The target is glycine cleavage system H protein from Planctomycetota.

Target sequence: MSDQATTRPDDRKYLKSHEWMKIDGDTALIGITDHAVDELCSGNEGDLVYCDLPEVGRLVEAGQTFGEIESVKAVADLNCPVDGEVVEVNAEIEDHLEILSRDPWNEGWMIRVRITGSIDESEMMDAAGYNAFVAE

Starting nanobody, numbered sequentially along the chain: ELQLVESGGGLVQAGGSLTVSCAASGRSSSKYPKGWSRQAPGKERELVAVILGNGGTSYADTVKGRFTISRDNAKNTLYLQMNSLKPEDTAMYYCAALDLWFREVRYWGQGTQVTVSG

Predicted starting complex, target first:
């Protein structure tokens, strides 16, 4: 493991607003990165306390806020990277926010969106690009 | 879903002091980074003071040492104490709630006028 101790998955794309998107057929799985959780918690000075996720059936657009996440000290919008319809919501997140600190990648997915348009990846990064972005 | 309402503006003589206030309402309003922007006649809005969720503050060079941003999270109220006011400080003052990641304004208040005479 590097001295950074963080390995971010290569199988997905990353946004400057710190969401990740993993394409799975005609759907996109969406969550937030370890960096987002760390910034919200100010290096463990405050726990995550609330996450508001949409209901299944909600229509979303790329760039639209799909929810919000909150720690003791901060709140952030959750931004959707694609146009589509929410078809699945991770029911565990609302009651078990520690999942996001423990495993934001696999257990910590938030919503699944059925994609209804083309995806504009010009604003997205691979893992190496994201690692460089957050290191600045 | 977040509302910001400014108050406390008015006319003040050069060298005087004034405090403007911003009442915030809405879910988690106290946790958004907040700031004050101003717009003088014929000029673009200028972000003059910011307070982050962790309490860190920053100021535009034109107001450093004269303006102090503060907040009362229990009352959901943001303050700007303005001392040593100059005619150049005359502007509409806007409360702002900022996006955490990009520090762009997500919510604006309606503004309160500050006029510095003399």
């Amino acid at each position: 493991m590097s001295d950074q101790a963080t390995t971010r998955p290569d199988d997905r794309k990353y946004l400057k607003s710190h969401e990740w998107m993993k394409i799975d057929g005609d759907t996109a799985l969406i969550g937030i990165t370890d960096h987002a959780v760390d910034e919200l918690c100010s290096g463990n000075e405050g726990d995550l306390v609330y996450c508001d996720l949409p209901e299944v059936g909600r229509l979303v657009e790329a760039g639209q806020t799909f929810g919000e996440i909150e720690s003791v000290k901060a709140v952030a919008d959750l931004n959707c990277p694609v146009d589509g319809e929410v078809v699945e919501v991770n029911a565990e997140i609302e009651d078990h926010l520690e999942i996001l600190s423990r495993d934001p990648w696999n257990e910590g997915w938030m919503i699944r969106v059925r994609i209804t348009g083309s995806i504009d990846e010009s604003e997205m990064m691979d893992a190496a690009g994201y690692n460089a972005f957050v290191a600045e | 879903e977040l509302q910001l309402v400014e108050s406390g503006g008015g006319l003040v003589q050069a060298g005087g002091s004034l405090t403007v206030s911003c009442a915030a309402s809405g879910r988690s309003s106290s946790k958004y980074p907040k700031g004050w922007s101003r717009q003088a006649p014929g000029k673009e809005r200028e972000l003059v003071a910011v307070i982050l969720g962790n309490g860190g503050t920053s100021y535009a060079d034109t107001v450093k040492g004269r303006f102090t941003i503060s907040r009362d999270n229990a009352k959901n109220t943001l303050y700007l104490q303005m001392n040593s006011l100059k005619p150049e400080d005359t502007a509409m003052y806007y409360c702002a709630a900022l996006d955490l990641w990009f520090r762009e304004v997500r919510y604006w208040g309606q503004g309160t006028q500050v006029t510095v005479s003399g």

All structures and binding effects here are computed rather than measured, so they may be mistaken.

## Design 1: Ser28→His

Ser28→His, in the nanobody's CDR1 loop, is predicted to boost binding. The starting nanobody has no reliable modelled pose, so there are no earlier contacts to compare. His28 hydrogen-bonds to the target's Glu68 and rests against its Glu70 and Val75, probably reaching a surface that a short serine cannot. This design becomes the parent sequence, the best so far and the base for further edits.

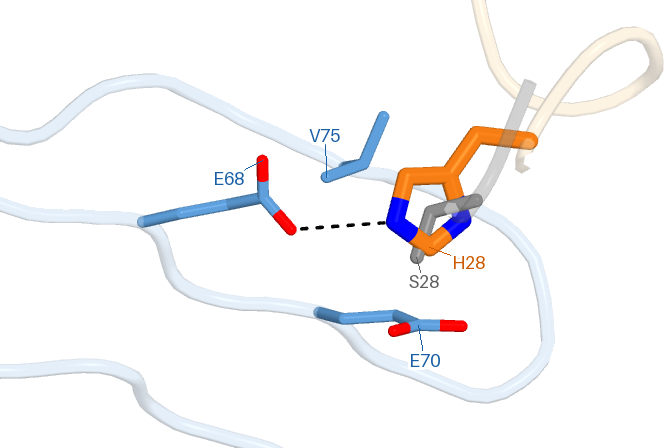
Ser28→His beside target Glu68, Glu70 and Val75, with the old side chain in gray, the new one in orange and target residues in blue. Dashes in these pictures mark polar contacts in a single prediction; the text follows the consensus of the predictions, so the two can differ.

## Design 2: Trp101→Phe

In CDR3, Trp101→Phe boosts predicted binding. Tryptophan hydrogen-bonds to the backbone of target Ser17 and lies against Ser17, His18, Ala36, Glu39, Leu40 and Ala76. Phenylalanine gives up that bond and the Glu39 contact but keeps the rest.

Meanwhile, binder Leu100 picks up target Glu39, and binder Asp99 meets target Asp77 and hydrogen-bonds to its backbone. The smaller ring may let the neighboring residues settle closer. The edit joins the parent sequence.

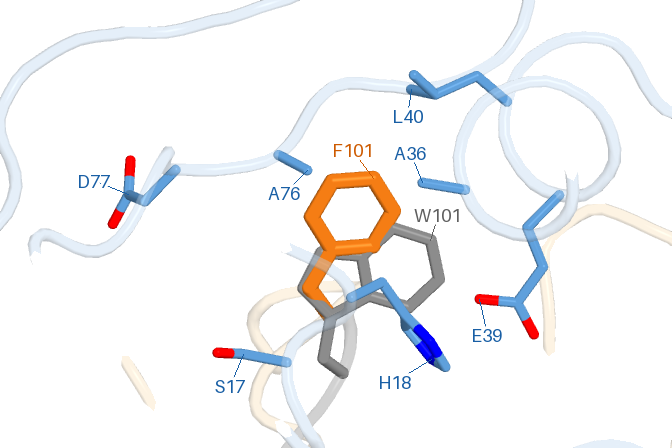
Trp101→Phe among target Ser17, His18, Ala36, Glu39, Leu40, Ala76 and Asp77.

## Design 3: Asp99→Ile

Asp99→Ile, also in CDR3, is predicted to diminish binding sharply. In the parent sequence, Asp99 hydrogen-bonds to the backbone of target Asp77 despite sitting near that residue's negative charge. Isoleucine removes the repulsion, but its side chain cannot make the bond, and no dependable pose emerges. The bond seems to be worth its electrostatic cost, and Asp99 stays.

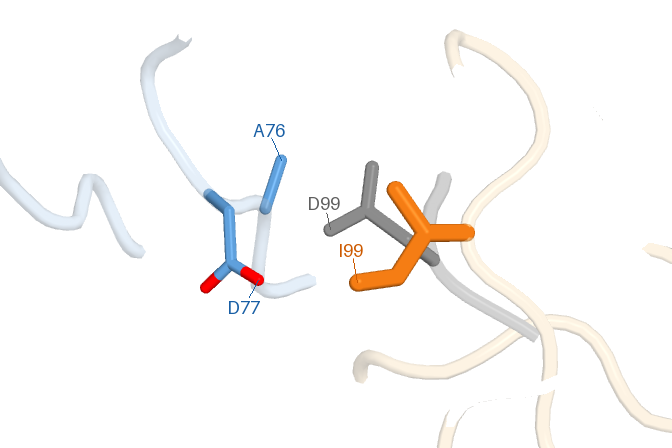
Asp99→Ile laid onto the parent sequence's pose, near target Ala76 and Asp77.

## Design 4: Phe101→Leu

With Phe101→Leu, predicted binding falls steeply. The binder's Phe101 covers a largely nonpolar patch formed by target Ala36, Leu40 and Ala76, along with Ser17 and His18. The leucine variant cannot be placed with confidence. Leucine is hydrophobic too, so the patch probably also needs the breadth of a flat ring.

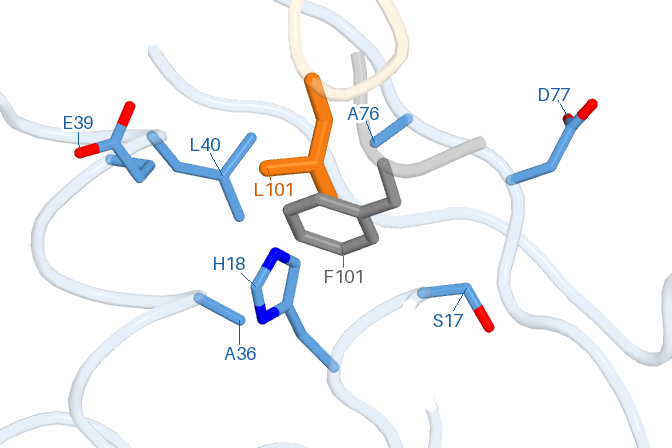
Phe101→Leu with surrounding target residues, including Ser17, His18, Ala36, Leu40 and Ala76.

## Design 5: Asp99→His

Asp99→His is expected to diminish binding greatly. The parent sequence's hydrogen bond to the backbone of target Asp77 gives way to an uncertain pose. Histidine can form hydrogen bonds, but its ring presents them in a different geometry, which suggests that polarity alone is not enough here.

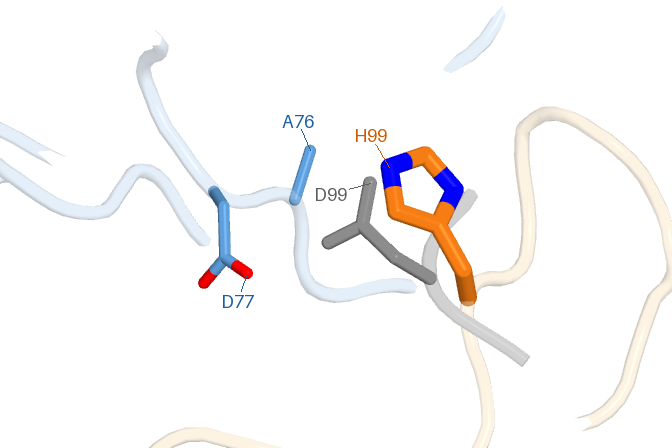
Asp99→His next to target Ala76 and Asp77.

## Design 6: Arg106→Tyr

The CDR3 edit Arg106→Tyr strongly diminishes predicted binding. Arg106 lies against target Asp77 and forms a salt bridge with it, while the tyrosine variant has no well-defined pose. Losing the positive charge is the likely cause, especially as that charge may also ease the repulsion between binder Asp99 and target Asp77.

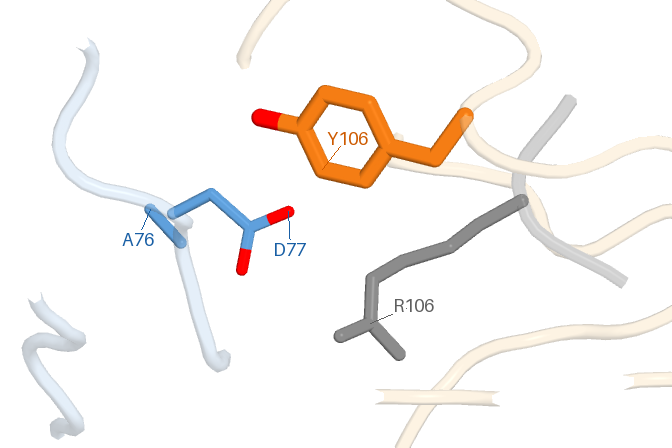
Arg106→Tyr alongside target Ala76 and Asp77.

## Design 7: Arg27→Gly

Back in CDR1, Arg27→Gly is predicted to diminish binding by a wide margin. Arg27 forms a salt bridge with target Glu68, and with glycine the nanobody's placement becomes unclear. Glycine both removes the charge and makes the backbone more flexible, so either effect could be responsible. The parent sequence keeps its arginine.

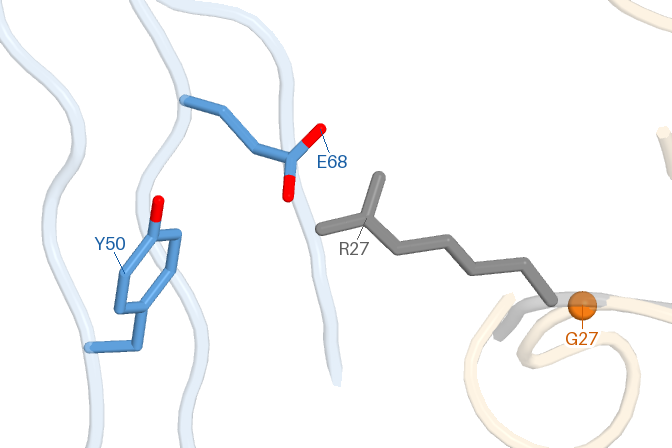
Arg27→Gly overlaid on the parent sequence's pose, with target Tyr50 and Glu68.

## Design 8: Lys31→Asn

Lys31→Asn, another CDR1 edit, brings a large drop in predicted binding. Lys31 forms a salt bridge with target Glu70, hydrogen-bonds to the backbone of Ser71 and runs along Glu70, Lys73, Ala74 and Val75. Its own backbone also pairs with that of target Val75. Asparagine yields no trustworthy pose, plausibly because it lacks both the reach and the charge.

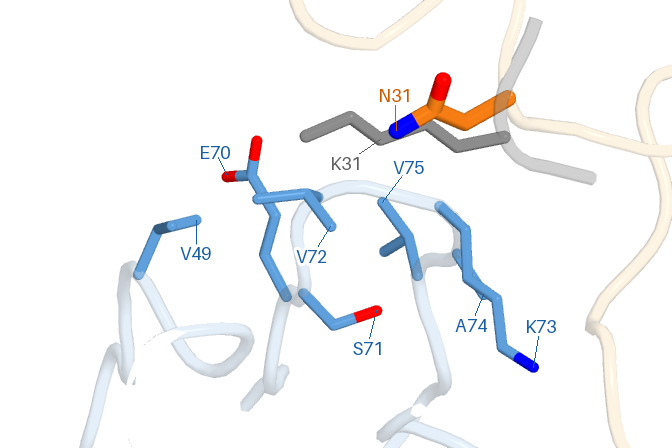
Lys31→Asn beside target Val49 and the stretch from Glu70 to Val75.

## Design 9: Lys31→Leu

Modelled binding is greatly diminished by Lys31→Leu. Leucine could in principle mimic the hydrocarbon part of lysine against target Ala74 and Val75, but it has no polar tip for Glu70 or the Ser71 backbone. No convincing pose results, suggesting that nonpolar contact alone cannot hold this part of the loop.

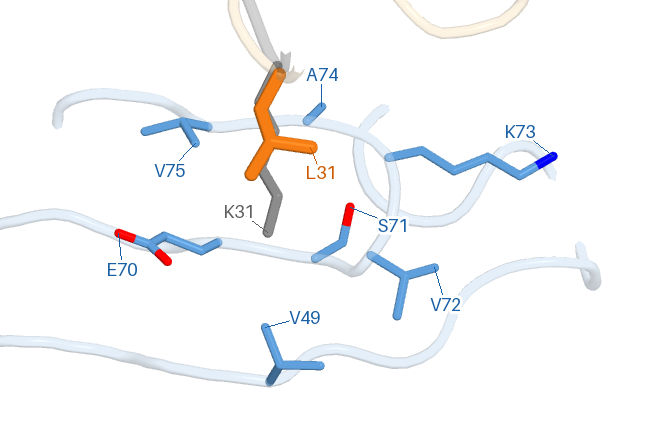
Lys31→Leu with nearby target residues, including Glu70, Ser71, Ala74 and Val75.

## Design 10: Leu100→His

Leu100→His, in CDR3, is predicted to diminish binding severely. Leu100 nestles against target Glu39, Leu40 and Ala76, sharing the latter two with binder Phe101. With histidine, the arrangement of the complex is uncertain. A rigid, polar ring is probably a poor match for the nonpolar side chains of Leu40 and Ala76.

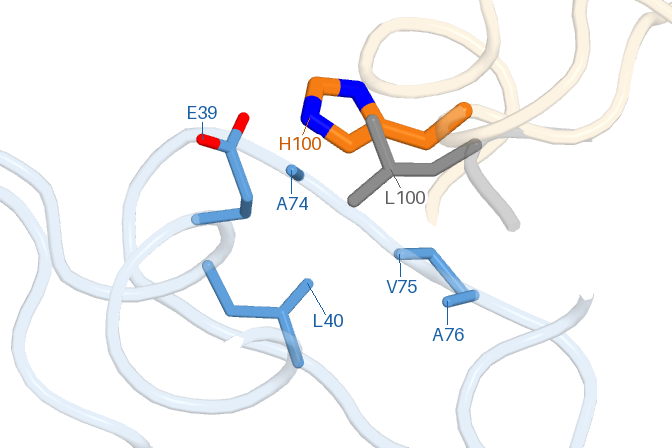
Leu100→His near target Glu39, Leu40, Ala74, Val75 and Ala76.

## Design 11: Lys31→Val

Lys31→Val leaves predicted binding far below that of the parent sequence. Valine is short, branched and uncharged, with no means of replacing lysine's links to target Glu70 and the Ser71 backbone. It finds no reliable pose, which fits a need for a long side chain with a polar end.

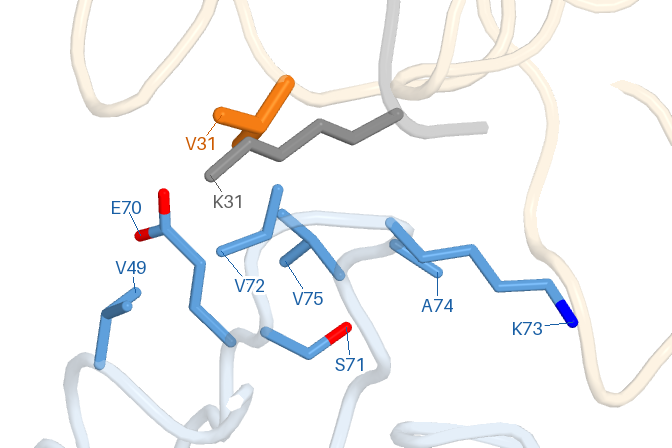
Lys31→Val shown with target Val49 and Glu70 through Val75.

## Design 12: Asp99→Arg

Reversing a charge with Asp99→Arg greatly diminishes computed binding. On paper, arginine could turn the repulsion from target Asp77 into attraction, yet the variant has no clear placement. Isoleucine, histidine and arginine are all bulkier than aspartate, so the site may call for a compact group that can bond to the target's backbone.

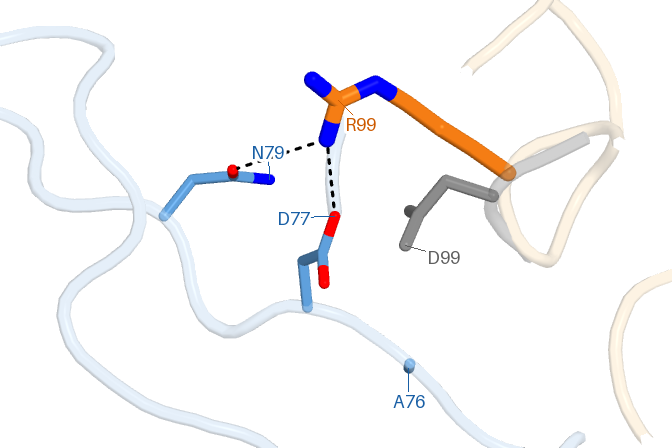
Asp99→Arg beside target Ala76, Asp77 and Asn79.

## Design 13: Phe102→Ser

Phe102→Ser, in CDR3, is predicted to boost binding greatly. Phe102 presses against target Ser17 and Asn79, whereas serine only grazes them. Next door, binder Phe101 gains contact with the hydrophobic Ile69 and Leu78 of the target, so removing bulk may allow that ring to sit deeper.

The salt bridge between binder Arg27 and target Glu68 disappears, apparently an affordable loss. Ser102 joins His28 and Phe101 in the parent sequence.

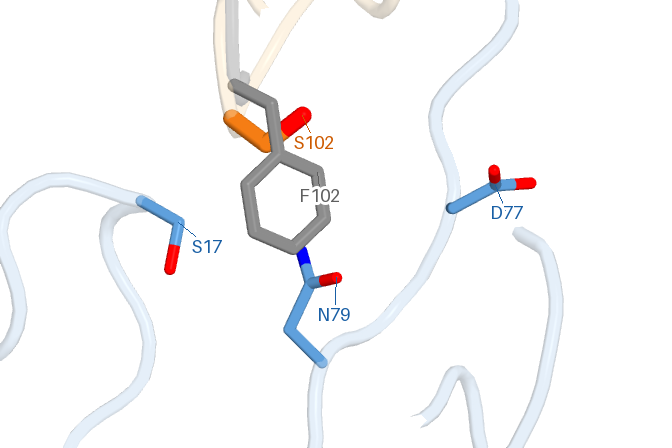
Phe102→Ser with target Ser17, Asp77 and Asn79.

## Design 14: Phe101→Asn

Predicted binding diminishes sharply with Phe101→Asn. In the new parent sequence, the ring contacts target Ser17, Ala36, Leu40, Ile69, Ala76 and Leu78. A small polar amide is unlikely to fill such a hydrophobic site, and the variant's pose is unresolved. Phe101 stays.

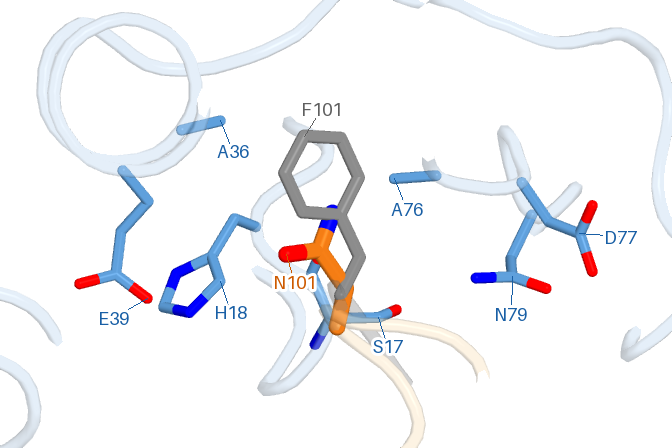
Phe101→Asn among target residues including Ser17, His18, Ala36 and Ala76.

## Design 15: Ser102→Leu

Ser102→Leu is expected to diminish binding substantially. Leucine restores close contact with target Ser17 and Asn79, which serine only brushes, but binder Phe101 loses its contact with target Leu78. Both leucine and phenylalanine thus appear to make local contacts at the expense of a more valuable fit next door. The parent sequence retains serine.

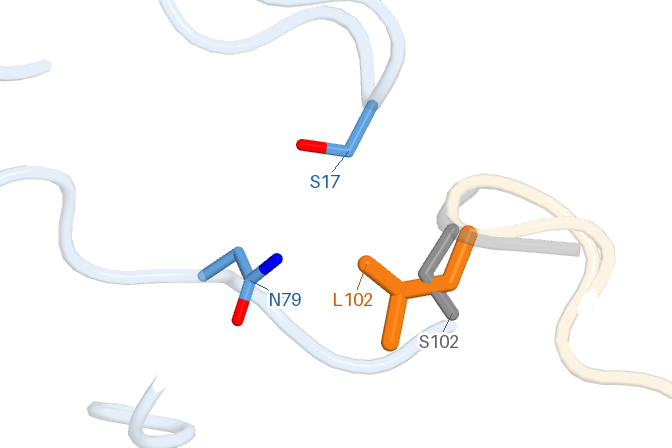
Ser102→Leu next to target Ser17 and Asn79.

## Design 16: Lys31→Gln

Lys31→Gln is predicted to diminish binding. Glutamine preserves much of lysine's role, including the bonds to the backbone of target Ser71 and Val75 and the packing along Lys73, Ala74 and Val75. It even adds a hydrogen bond to the backbone of target Val72.

However, the salt bridge with target Glu70 becomes an ordinary hydrogen bond, and binder Phe101 loses touch with target Leu78. Length and polarity seem sufficient to hold the pose, while the charge probably adds strength. Lys31 is kept.

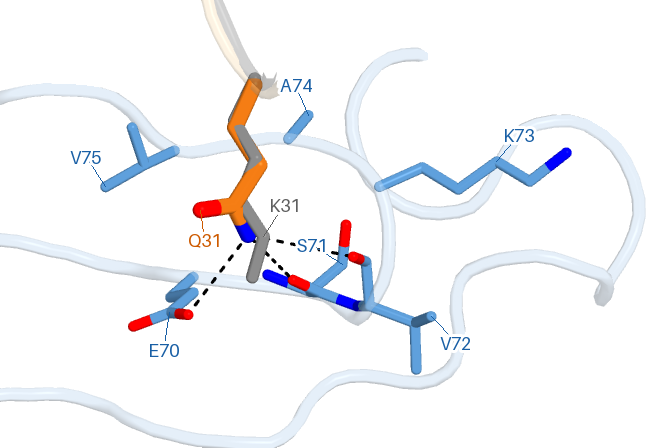
Lys31→Gln alongside the target segment from Glu70 to Val75.

## Design 17: Lys31→Asn with Ser102 present

Lys31→Asn, now made in the parent sequence carrying Ser102, again diminishes predicted binding greatly. Lysine's salt bridge to target Glu70 is no longer possible, and no credible pose remains. Asparagine is just one carbon shorter than glutamine, which points to reach as an important factor. The improvement in CDR3 does not make up for this loss in CDR1.

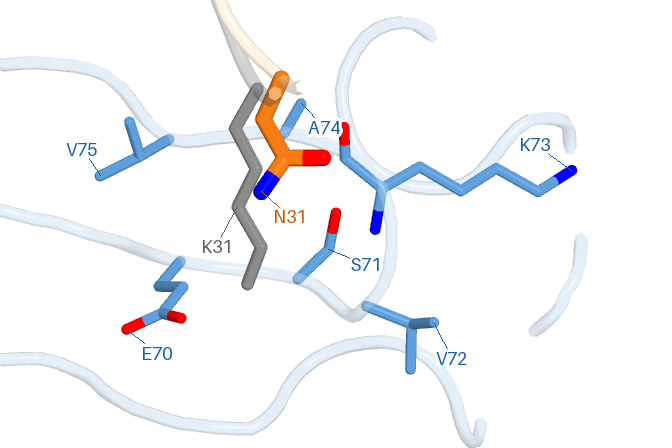
Lys31→Asn superimposed on the parent sequence's pose, with target Glu70 through Val75.

## The best design and what the target favors

Design 13 ranks highest. It carries Ser28→His + Trp101→Phe + Phe102→Ser and is predicted to bind far better than the starting nanobody.

Its sequence: ELQLVESGGGLVQAGGSLTVSCAASGRHSSKYPKGWSRQAPGKERELVAVILGNGGTSYADTVKGRFTISRDNAKNTLYLQMNSLKPEDTAMYYCAALDLFSREVRYWGQGTQVTVSG

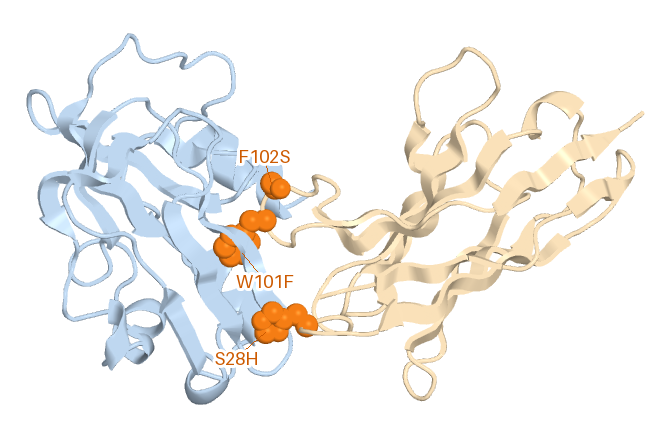
The whole final complex, with the target in pale blue, the binder in pale orange and the side chains that differ from the start as orange spheres.

The predictions favor a hydrophobic center in CDR3. Binder Phe101 sits against target Ala36, Leu40, Ile69, Ala76 and Leu78, with Leu100 beside it. Phenylalanine does better than tryptophan at 101, and far better than leucine or asparagine, while leucine far outperforms histidine at 100. Position 102 favors a small serine, apparently to leave room for Phe101 to settle.

Around that center, the modelled interface pairs positive binder side chains with acidic target residues: Lys31 with Glu70, Arg106 with Asp77 and the untested Arg103 with Glu39. Binder Lys31 and Asp99 also hydrogen-bond to the target's backbone, and His28 and Tyr32 rest on target Val75. Arginine is preferred to glycine at binder position 27, although its salt bridge is absent from the best design.

The predictions argue against shortening or neutralizing Lys31, removing the charge at 106, putting polar groups at 100 or 101, and adding bulk at 102. They also favor keeping the compact Asp99, even with a like charge close by.